# Changing a minibinder against thioredoxin, side chain by side chain

The target is thioredoxin from Chloroflexota.

Target sequence: MTNANDNAPIAVTDNTFQEEVIDYSADTPVLVDFWAEWCGPCRMVAPILDKLAAEYGGKVRIAKVNVDENPGLAQYFQIMSIPTLMAIKERTIVYNQPGALPEPALRELITKLIELEIPKQEEPDTTNN

Starting binder sequence: QPPPRISSRHFREFMRRRRIIMRLMRQYKETGGDESIRKKLKKQFKKFRKRFSEEQFRADFKSEEEYQRMMREVQ

Modelled complex:
């Protein structure tokens, strides 16, 4: 109950996304919040994400990507509107939707993300790292 | 539909190539169209087009006209 800040949402950039999101998702699911300062609904989502990050105790990482500061990520993932929430587990995008979610829906998304089992792939893994 | 898997190689290639192209485009503008820089840009766009759509750079220009002008110069 005293370590909520250890799991606070982290700011992720064009340069850190590989390590902090893609690689990290091999062991811990990541919820990515694409946002910008000019985005009113993004400001409504932020405190909910702060609360849920503390509540889930590191079972999910919450990453925030400012699209004005990180155009490479916005373009690679084709982010056309904000907020956009993107969930990644085991290097696999399992949710990618524009729009703010109310707290009950965000909680459900995170719970499902934590519980989700990714089907094993039959193809060789030599080209995907 | 199977969920999309992120290829680290594909992602890193995109980010690296984009970073190089953005730097060269800035230098090209700052030098007023230096031909040596244009040739470097042409090579980088040729490599980029092998795997990615150059249309993603459209958002980096203030107008469609400026975008199309750059694309013609680096084809």

All structures here are computed rather than measured, and every shift in binding is a model's estimate of how good the interface is.

## F11I

We begin with F11I, in the binder's first helix, and predicted affinity falls sharply. Phe11 nestles among the target's Phe17, Gln18, Ile22, Leu73, Tyr76 and Phe77. Isoleucine keeps only Ile22, Tyr76 and Phe77, and the binder shifts, losing hydrogen bonds to the target's Arg91 and Ile93. This largely hydrophobic patch seems to need the reach of a ring. The starting design remains our template, the best so far, on which the next variant is built.

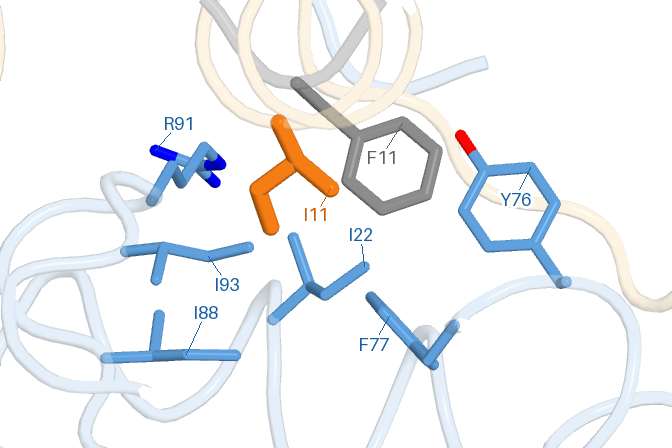
F11I with the old binder laid onto the new pose, showing the old side chain in gray, the new in orange, and target residues including Ile22, Tyr76 and Phe77 in blue. These views use one predicted model apiece and draw its polar contacts as dashes; the description keeps to bonds found in a majority of the models.

## R5N

With R5N, in the binder's opening loop, predicted affinity again falls steeply. Arg5 lies against the target's Arg91 despite their like charges, whereas asparagine only grazes Arg91 and Thr92. The contact made by the long side chain may be worth more than the repulsion costs.

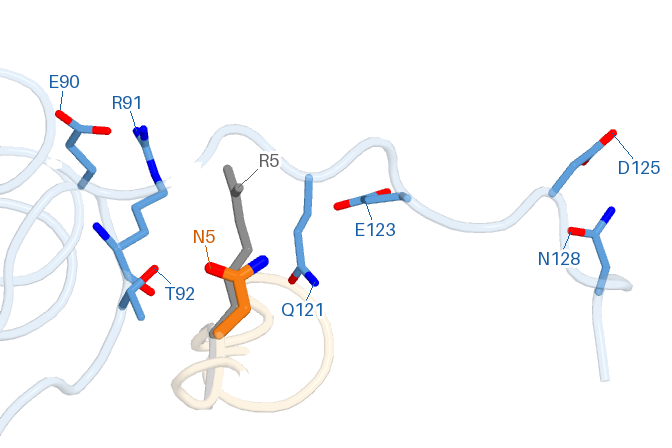
R5N beside the target's Glu90, Arg91 and Thr92.

## P3V

P3V, earlier in that loop, leaves predicted affinity about where it was. Pro3 rests on the target's Thr92, and valine finds no lasting partner, so that contact appears dispensable. We keep the proline.

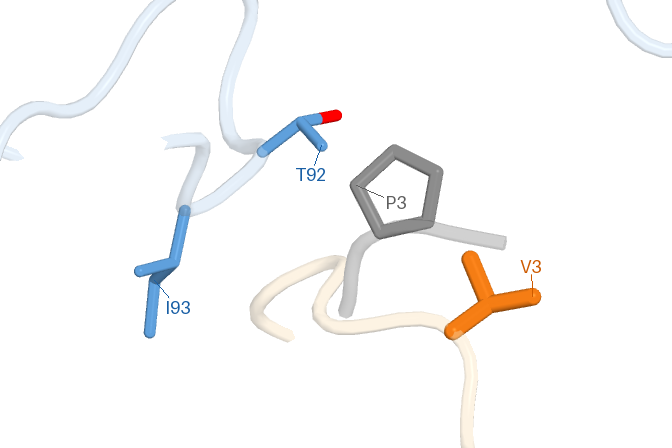
P3V near the target's Thr92 and Ile93.

## R5H, S7H and F11S

Combine R5H, S7H and F11S, and predicted affinity falls a long way. The model cannot place this binder reliably, so we have no new contacts to read. Binder Ser7 only brushes the target's Tyr76, making the loss of Arg5 and Phe11 the likelier cause, though the changes are not separated.

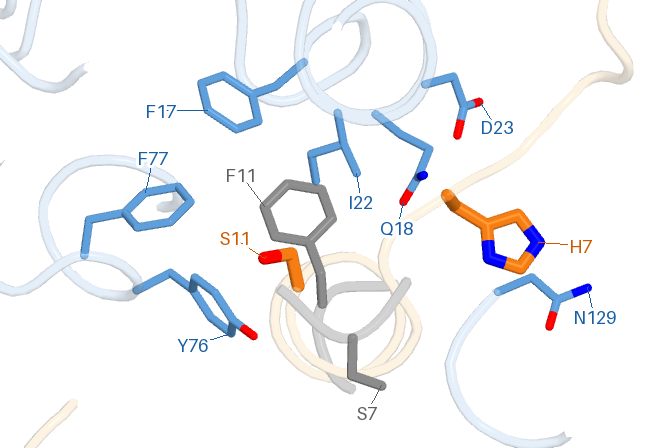
F11S and S7H laid onto the template's pose, near the target's Phe17, Ile22, Tyr76 and Phe77.

## R5K, Q56L and D60N

Predicted affinity holds steady with R5K, Q56L and D60N, and the template stays. Lysine preserves the contact with the target's Arg91, which fits a preference for a long, basic side chain. In the binder's third helix, Leu56 meets the target's Tyr76 where Gln56 met Gln75, and Asn60 lacks the hydrogen bond Asp60 made to Gln75. Binder Glu55 and Ala59 gain contacts with the target's Gln78 and Gln75, respectively, so gains and losses may cancel.

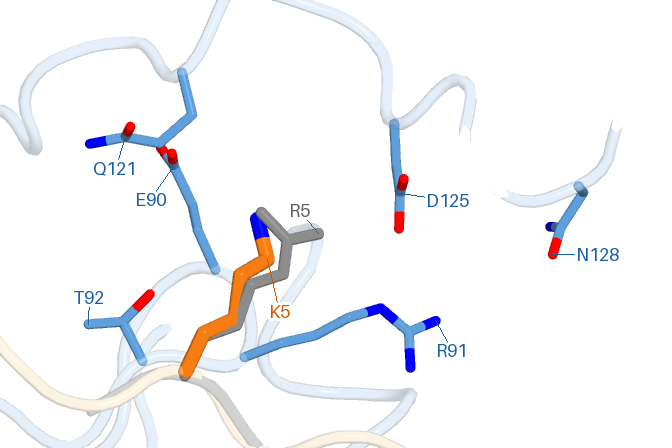
R5K beside the target's Glu90, Arg91 and Thr92.

## F11Y, M15T and Q56R

For F11Y, M15T and Q56R, predicted affinity falls heavily. Binder Tyr11 hydrogen-bonds to the backbone of the target's Asp14 but loses Phe77. At binder position 15, methionine covers the target's Gly72 and Leu73, while threonine hardly reaches even Asp14. Binder Arg56 adds hydrogen bonds to the target's Gln75, Tyr76 and Asn128. Perhaps new polar bonds cannot repay lost hydrophobic contact, but we cannot blame any one change.

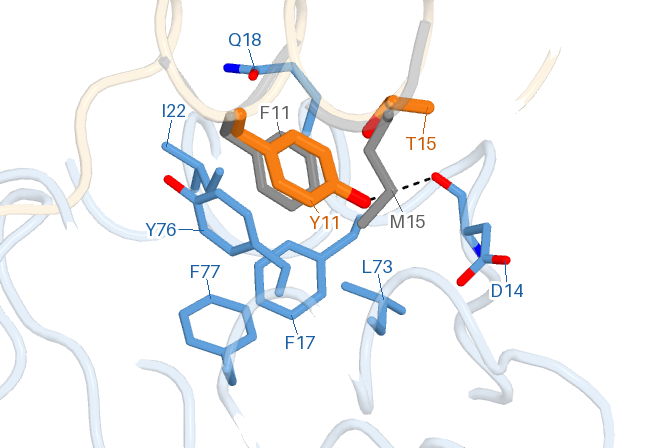
F11Y and M15T with the target's Asp14, Phe17, Leu73 and Phe77.

## R5E, S7N and R18L

R5E, S7N and R18L bring a large fall in predicted affinity. Glutamate ought to suit the target's Arg91, yet it touches that residue without forming a salt bridge. Binder Asn7 is as peripheral as the serine was. Binder Leu18 keeps the target's Gly72 but gives up the arginine's contact with Pro71 and its hydrogen bond to Gln75. Bonds to the target's Arg91 and Ile93 also disappear, so the damage may have several sources.

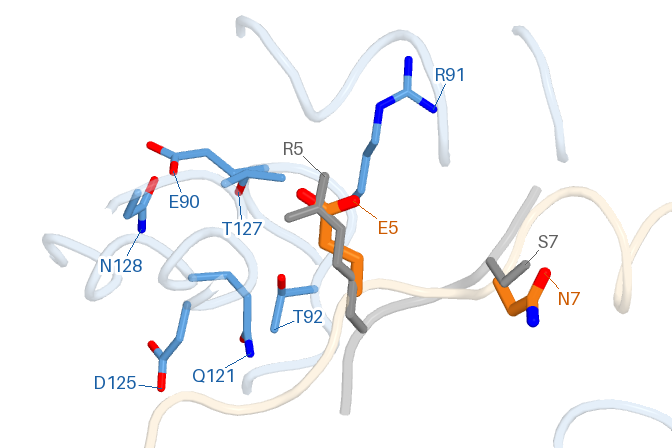
R5E and S7N, with the target's Glu90, Arg91 and Thr92.

## D60L

Next is D60L, in the third helix, and predicted affinity rises. Aspartate hydrogen-bonds to the target's Gln75, which leucine scarcely touches. Around it, though, binder Arg18 settles against Gln75, and binder Gln56 leaves Gln75 to contact the target's Gln78 and bond to the backbone of Tyr76. The gain may come from this rearrangement. Losing the charge may not be enough, since the variant carrying Asn60 shows no gain. D60L becomes the template.

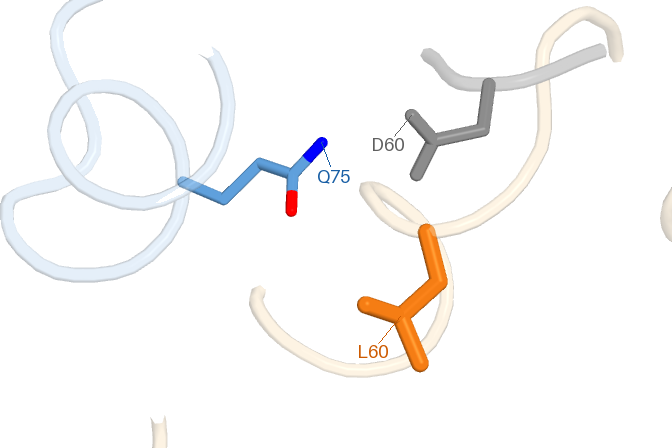
D60L and the target's Gln75, with the old binder laid onto the new pose.

## P3G, F11N and R12D

When P3G, F11N and R12D come together, predicted affinity falls drastically, and no trustworthy binding arrangement emerges. The variant removes the proline on the target's Thr92, the arginine against its Gln18 and the ring in its hydrophobic patch. Small, polar asparagine is a plausible culprit, although it is not tested alone.

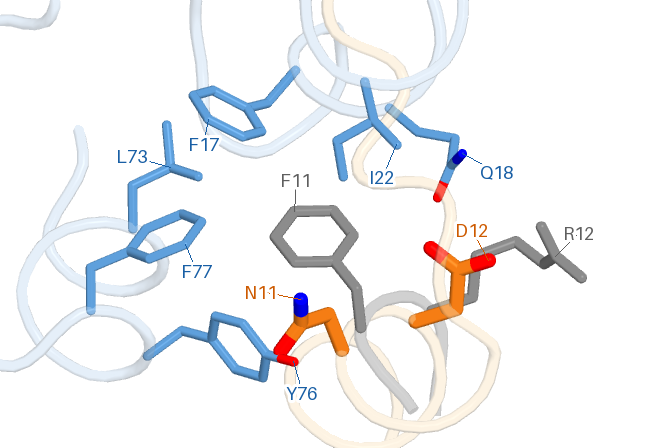
F11N and R12D laid onto the template's pose, with the target's Phe17, Gln18, Ile22 and Tyr76.

## F14V

Predicted affinity falls sharply with F14V, in the first helix. Binder Phe14 spans the target's Gln75 and Tyr76, but valine reaches only Tyr76. The contacts that binder Arg18 and Gln56 gained with D60L vanish too, despite new ones to the target's Asp14 and Gln78. The ring probably supports its neighbours as well as covering the target.

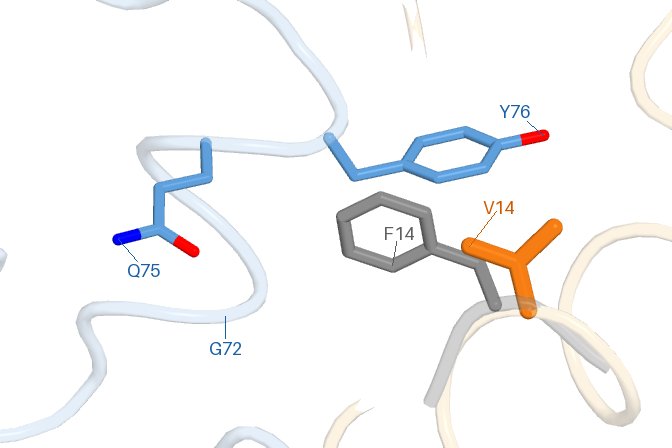
F14V facing the target's Gly72, Gln75 and Tyr76.

## F14T

F14T also makes predicted affinity fall far below the template's. Threonine, shaped like valine but polar, likewise holds only the target's Tyr76, and the same neighbouring contacts go. Since both behave alike, the missing ring seems to matter more than polarity.

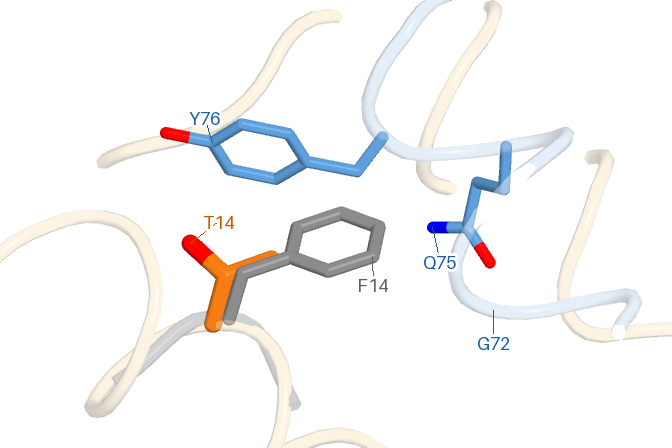
F14T facing the target's Gly72, Gln75 and Tyr76.

## L60Q

L60Q makes little difference to predicted affinity. Glutamine restores a hydrogen bond to the target's Gln75, while binder Arg18 stops leaning on that residue. Position 60 apparently need not be hydrophobic. Leucine stays in the template.

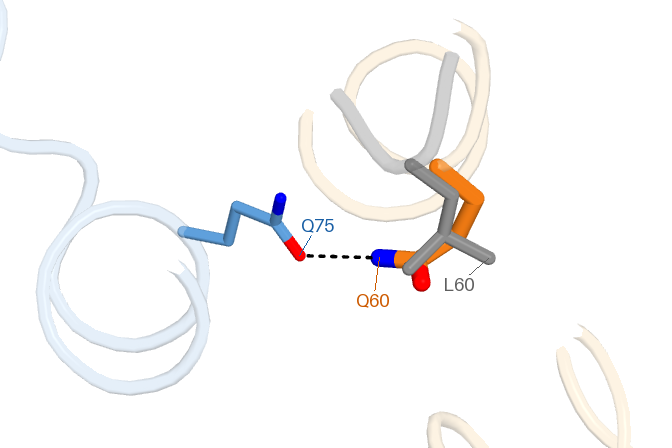
L60Q beside the target's Gln75.

## F11A, R18N and Q56S

With F11A, R18N and Q56S, predicted affinity falls dramatically, and the binder's placement becomes uncertain. Each change shortens a side chain: binder Phe11 in the hydrophobic patch, Arg18 over the target's Pro71, Gly72 and Gln75, and Gln56 by its Tyr76 and Gln78. Too little may remain to hold the partners together.

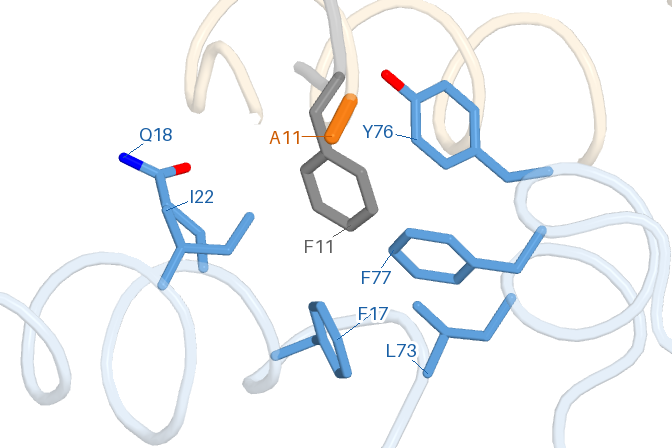
F11A with the target's Phe17, Ile22, Leu73, Tyr76 and Phe77.

## I6V, E55N and A59F

Predicted affinity falls with I6V, E55N and A59F, though less severely. Ile6, in the binder's loop, touches the target's Ile22, Phe77, Ile88 and Ile93. Valine, a carbon shorter, loses Phe77 and Ile88 but keeps the backbone bond to Arg91. Binder Asn55 remains marginal, and Phe59 extends beyond the target's Gln75 to Gln78 and Met80. That added surface may not make up for a looser fit at position 6.

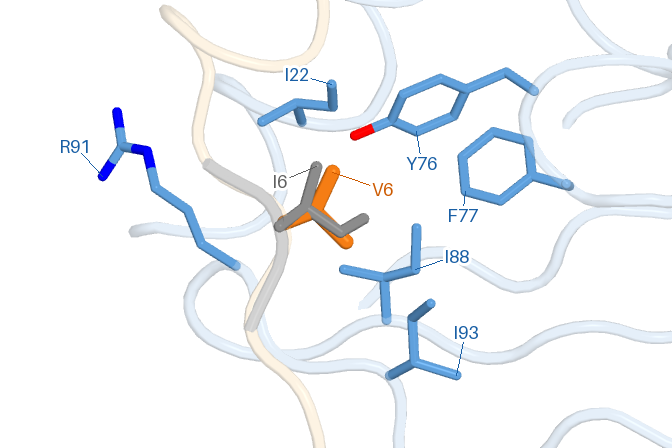
I6V among the target's Ile22, Phe77, Ile88 and Ile93.

## P4L, R5D and S8E

Under P4L, R5D and S8E, predicted affinity falls steeply. Binder Leu4 retains the backbone bond to the target's Ile93, while Asp5 trades the target's Arg91 for a hydrogen bond to Thr92. Binder Glu8 replaces serine's hydrogen bonds to the target's Gln18 and Arg91 with a salt bridge to Arg91, but sits near the negatively charged Asp23. Binder Ile6 also loses the target's Phe77. Repulsion and a disturbed loop could both contribute.

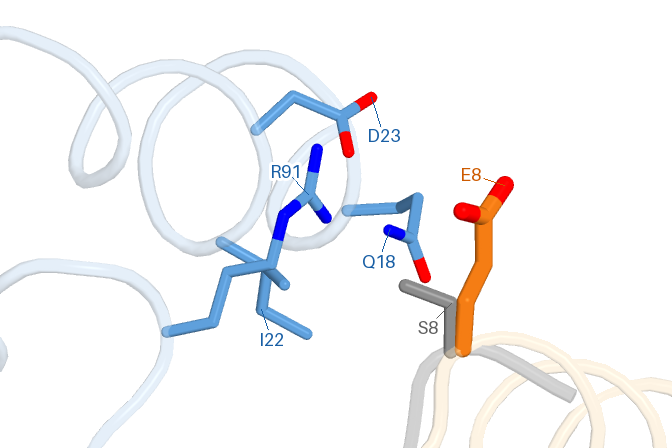
S8E among the target's Gln18, Ile22, Asp23 and Arg91.

## I6W, F11I and F14Y

I6W, F11I and F14Y produce another large fall in predicted affinity. The binder shifts so that its Trp6 occupies much of the patch Phe11 held, while Ile11 moves toward the target's Arg91 and Ile93. Binder Tyr14 ends up on Ile93, away from Gln75 and Tyr76, and the loop's backbone bonds are lost. Filling the patch from another position seems a poor substitute.

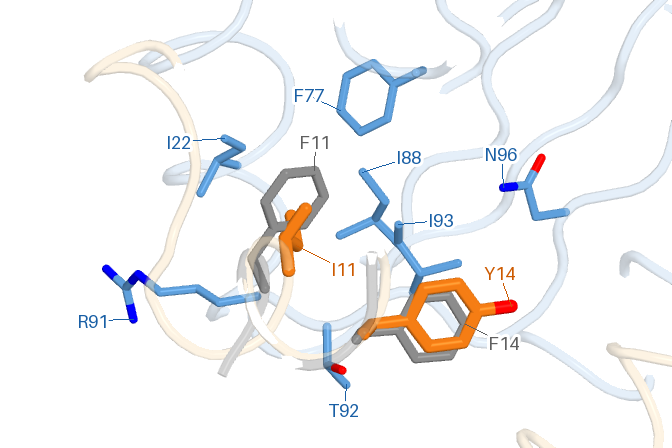
F11I and F14Y near the target's Ile22, Phe77, Arg91 and Ile93, with the old binder laid onto the new pose.

## S8N

For S8N, in the first helix, predicted affinity is essentially unchanged, and we keep serine. Asparagine gives up hydrogen bonds to the target's Gln18 and Arg91, but rests against Gln18 and bonds to Asp23. A neutral polar side chain appears able to swap partners here.

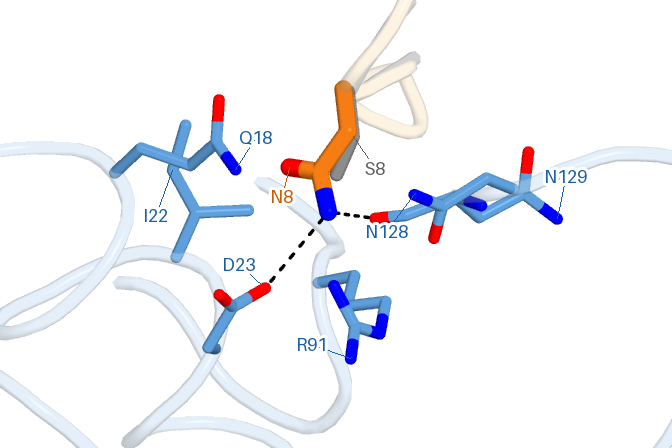
S8N among the target's Gln18, Asp23 and Arg91.

## E55S, Q56K and L60Y

With E55S, Q56K and L60Y, all in the third helix, predicted affinity rises. Serine hydrogen-bonds to the target's Gln78, which glutamate only skimmed. Lysine keeps glutamine's contact with Gln78 and bond to the Tyr76 backbone, and it also lies along Tyr76 and bonds to Gln75 through its own backbone. Tyrosine covers Gln75 as leucine did not, although binder Arg18 loses some contact there. The helix seems to fit more closely, with the credit belonging to the set. This is our new template.

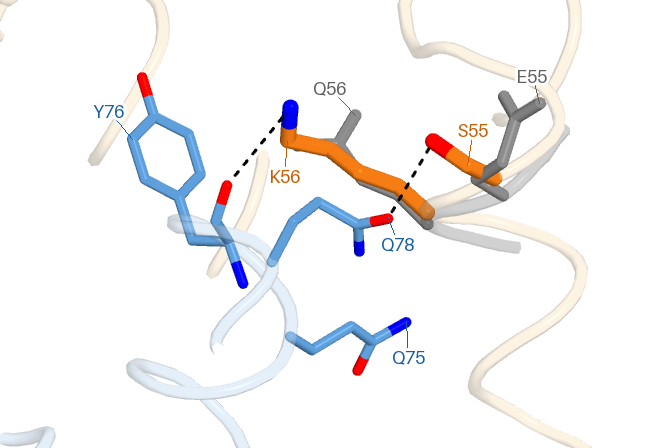
Q56K and E55S against the target's Gln75, Tyr76 and Gln78.

## S55T

S55T leaves predicted affinity level, so serine stays. Threonine touches the target's Gln78 without the hydrogen bond, suggesting that this bond is not essential. Binder Ser53 and Lys56 pick up the target's terminal Asn129, while binder Arg12 loses the target's Gln18.

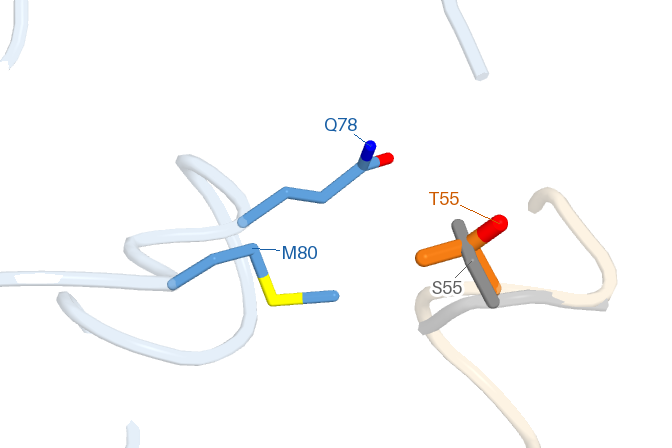
S55T near the target's Gln78 and Met80.

## What this target wants from a binder

The best design overall carries E55S, Q56K and D60Y relative to the start, with higher predicted affinity and a confidently modelled interface.

Final binder sequence: QPPPRISSRHFREFMRRRRIIMRLMRQYKETGGDESIRKKLKKQFKKFRKRFSESKFRAYFKSEEEYQRMMREVQ

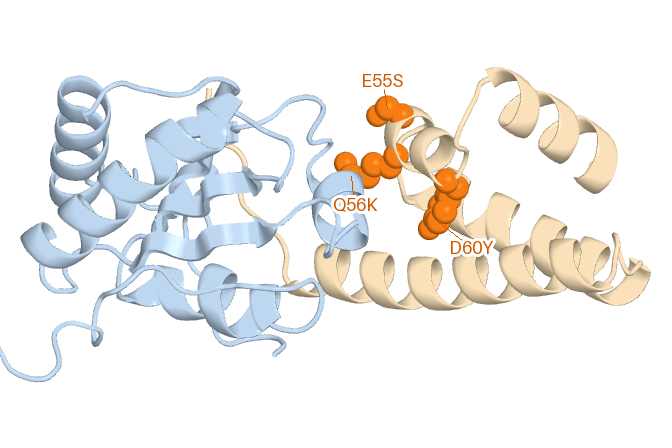
The whole final complex, with the target in pale blue, the binder in pale orange and the side chains that differ from the start as orange spheres.

The predictions favor phenylalanine at binder position 11, in the patch around the target's Phe17, Ile22, Leu73 and Tyr76, and at position 14, across its Gln75 and Tyr76. They also favor a long, basic side chain at position 5, even beside the target's Arg91, and a loop that keeps its backbone bonds to Arg91 and Ile93. Binder Ile6, Met15 and Arg18 look worth keeping, though they are only ever changed in combination.

The room for predicted gains lies in the third helix, facing the target's Gln75, Tyr76 and Gln78. There the model prefers serine or threonine at 55 together with lysine at 56 and tyrosine at 60, and even on their own, leucine and glutamine at 60 fare better than aspartate. Position 3 tolerates valine, and position 8 takes serine or asparagine.

The predictions argue against shrinking the two aromatic anchors or shortening Arg5, and they give no support to placing acids opposite the target's Arg91 simply to match its charge.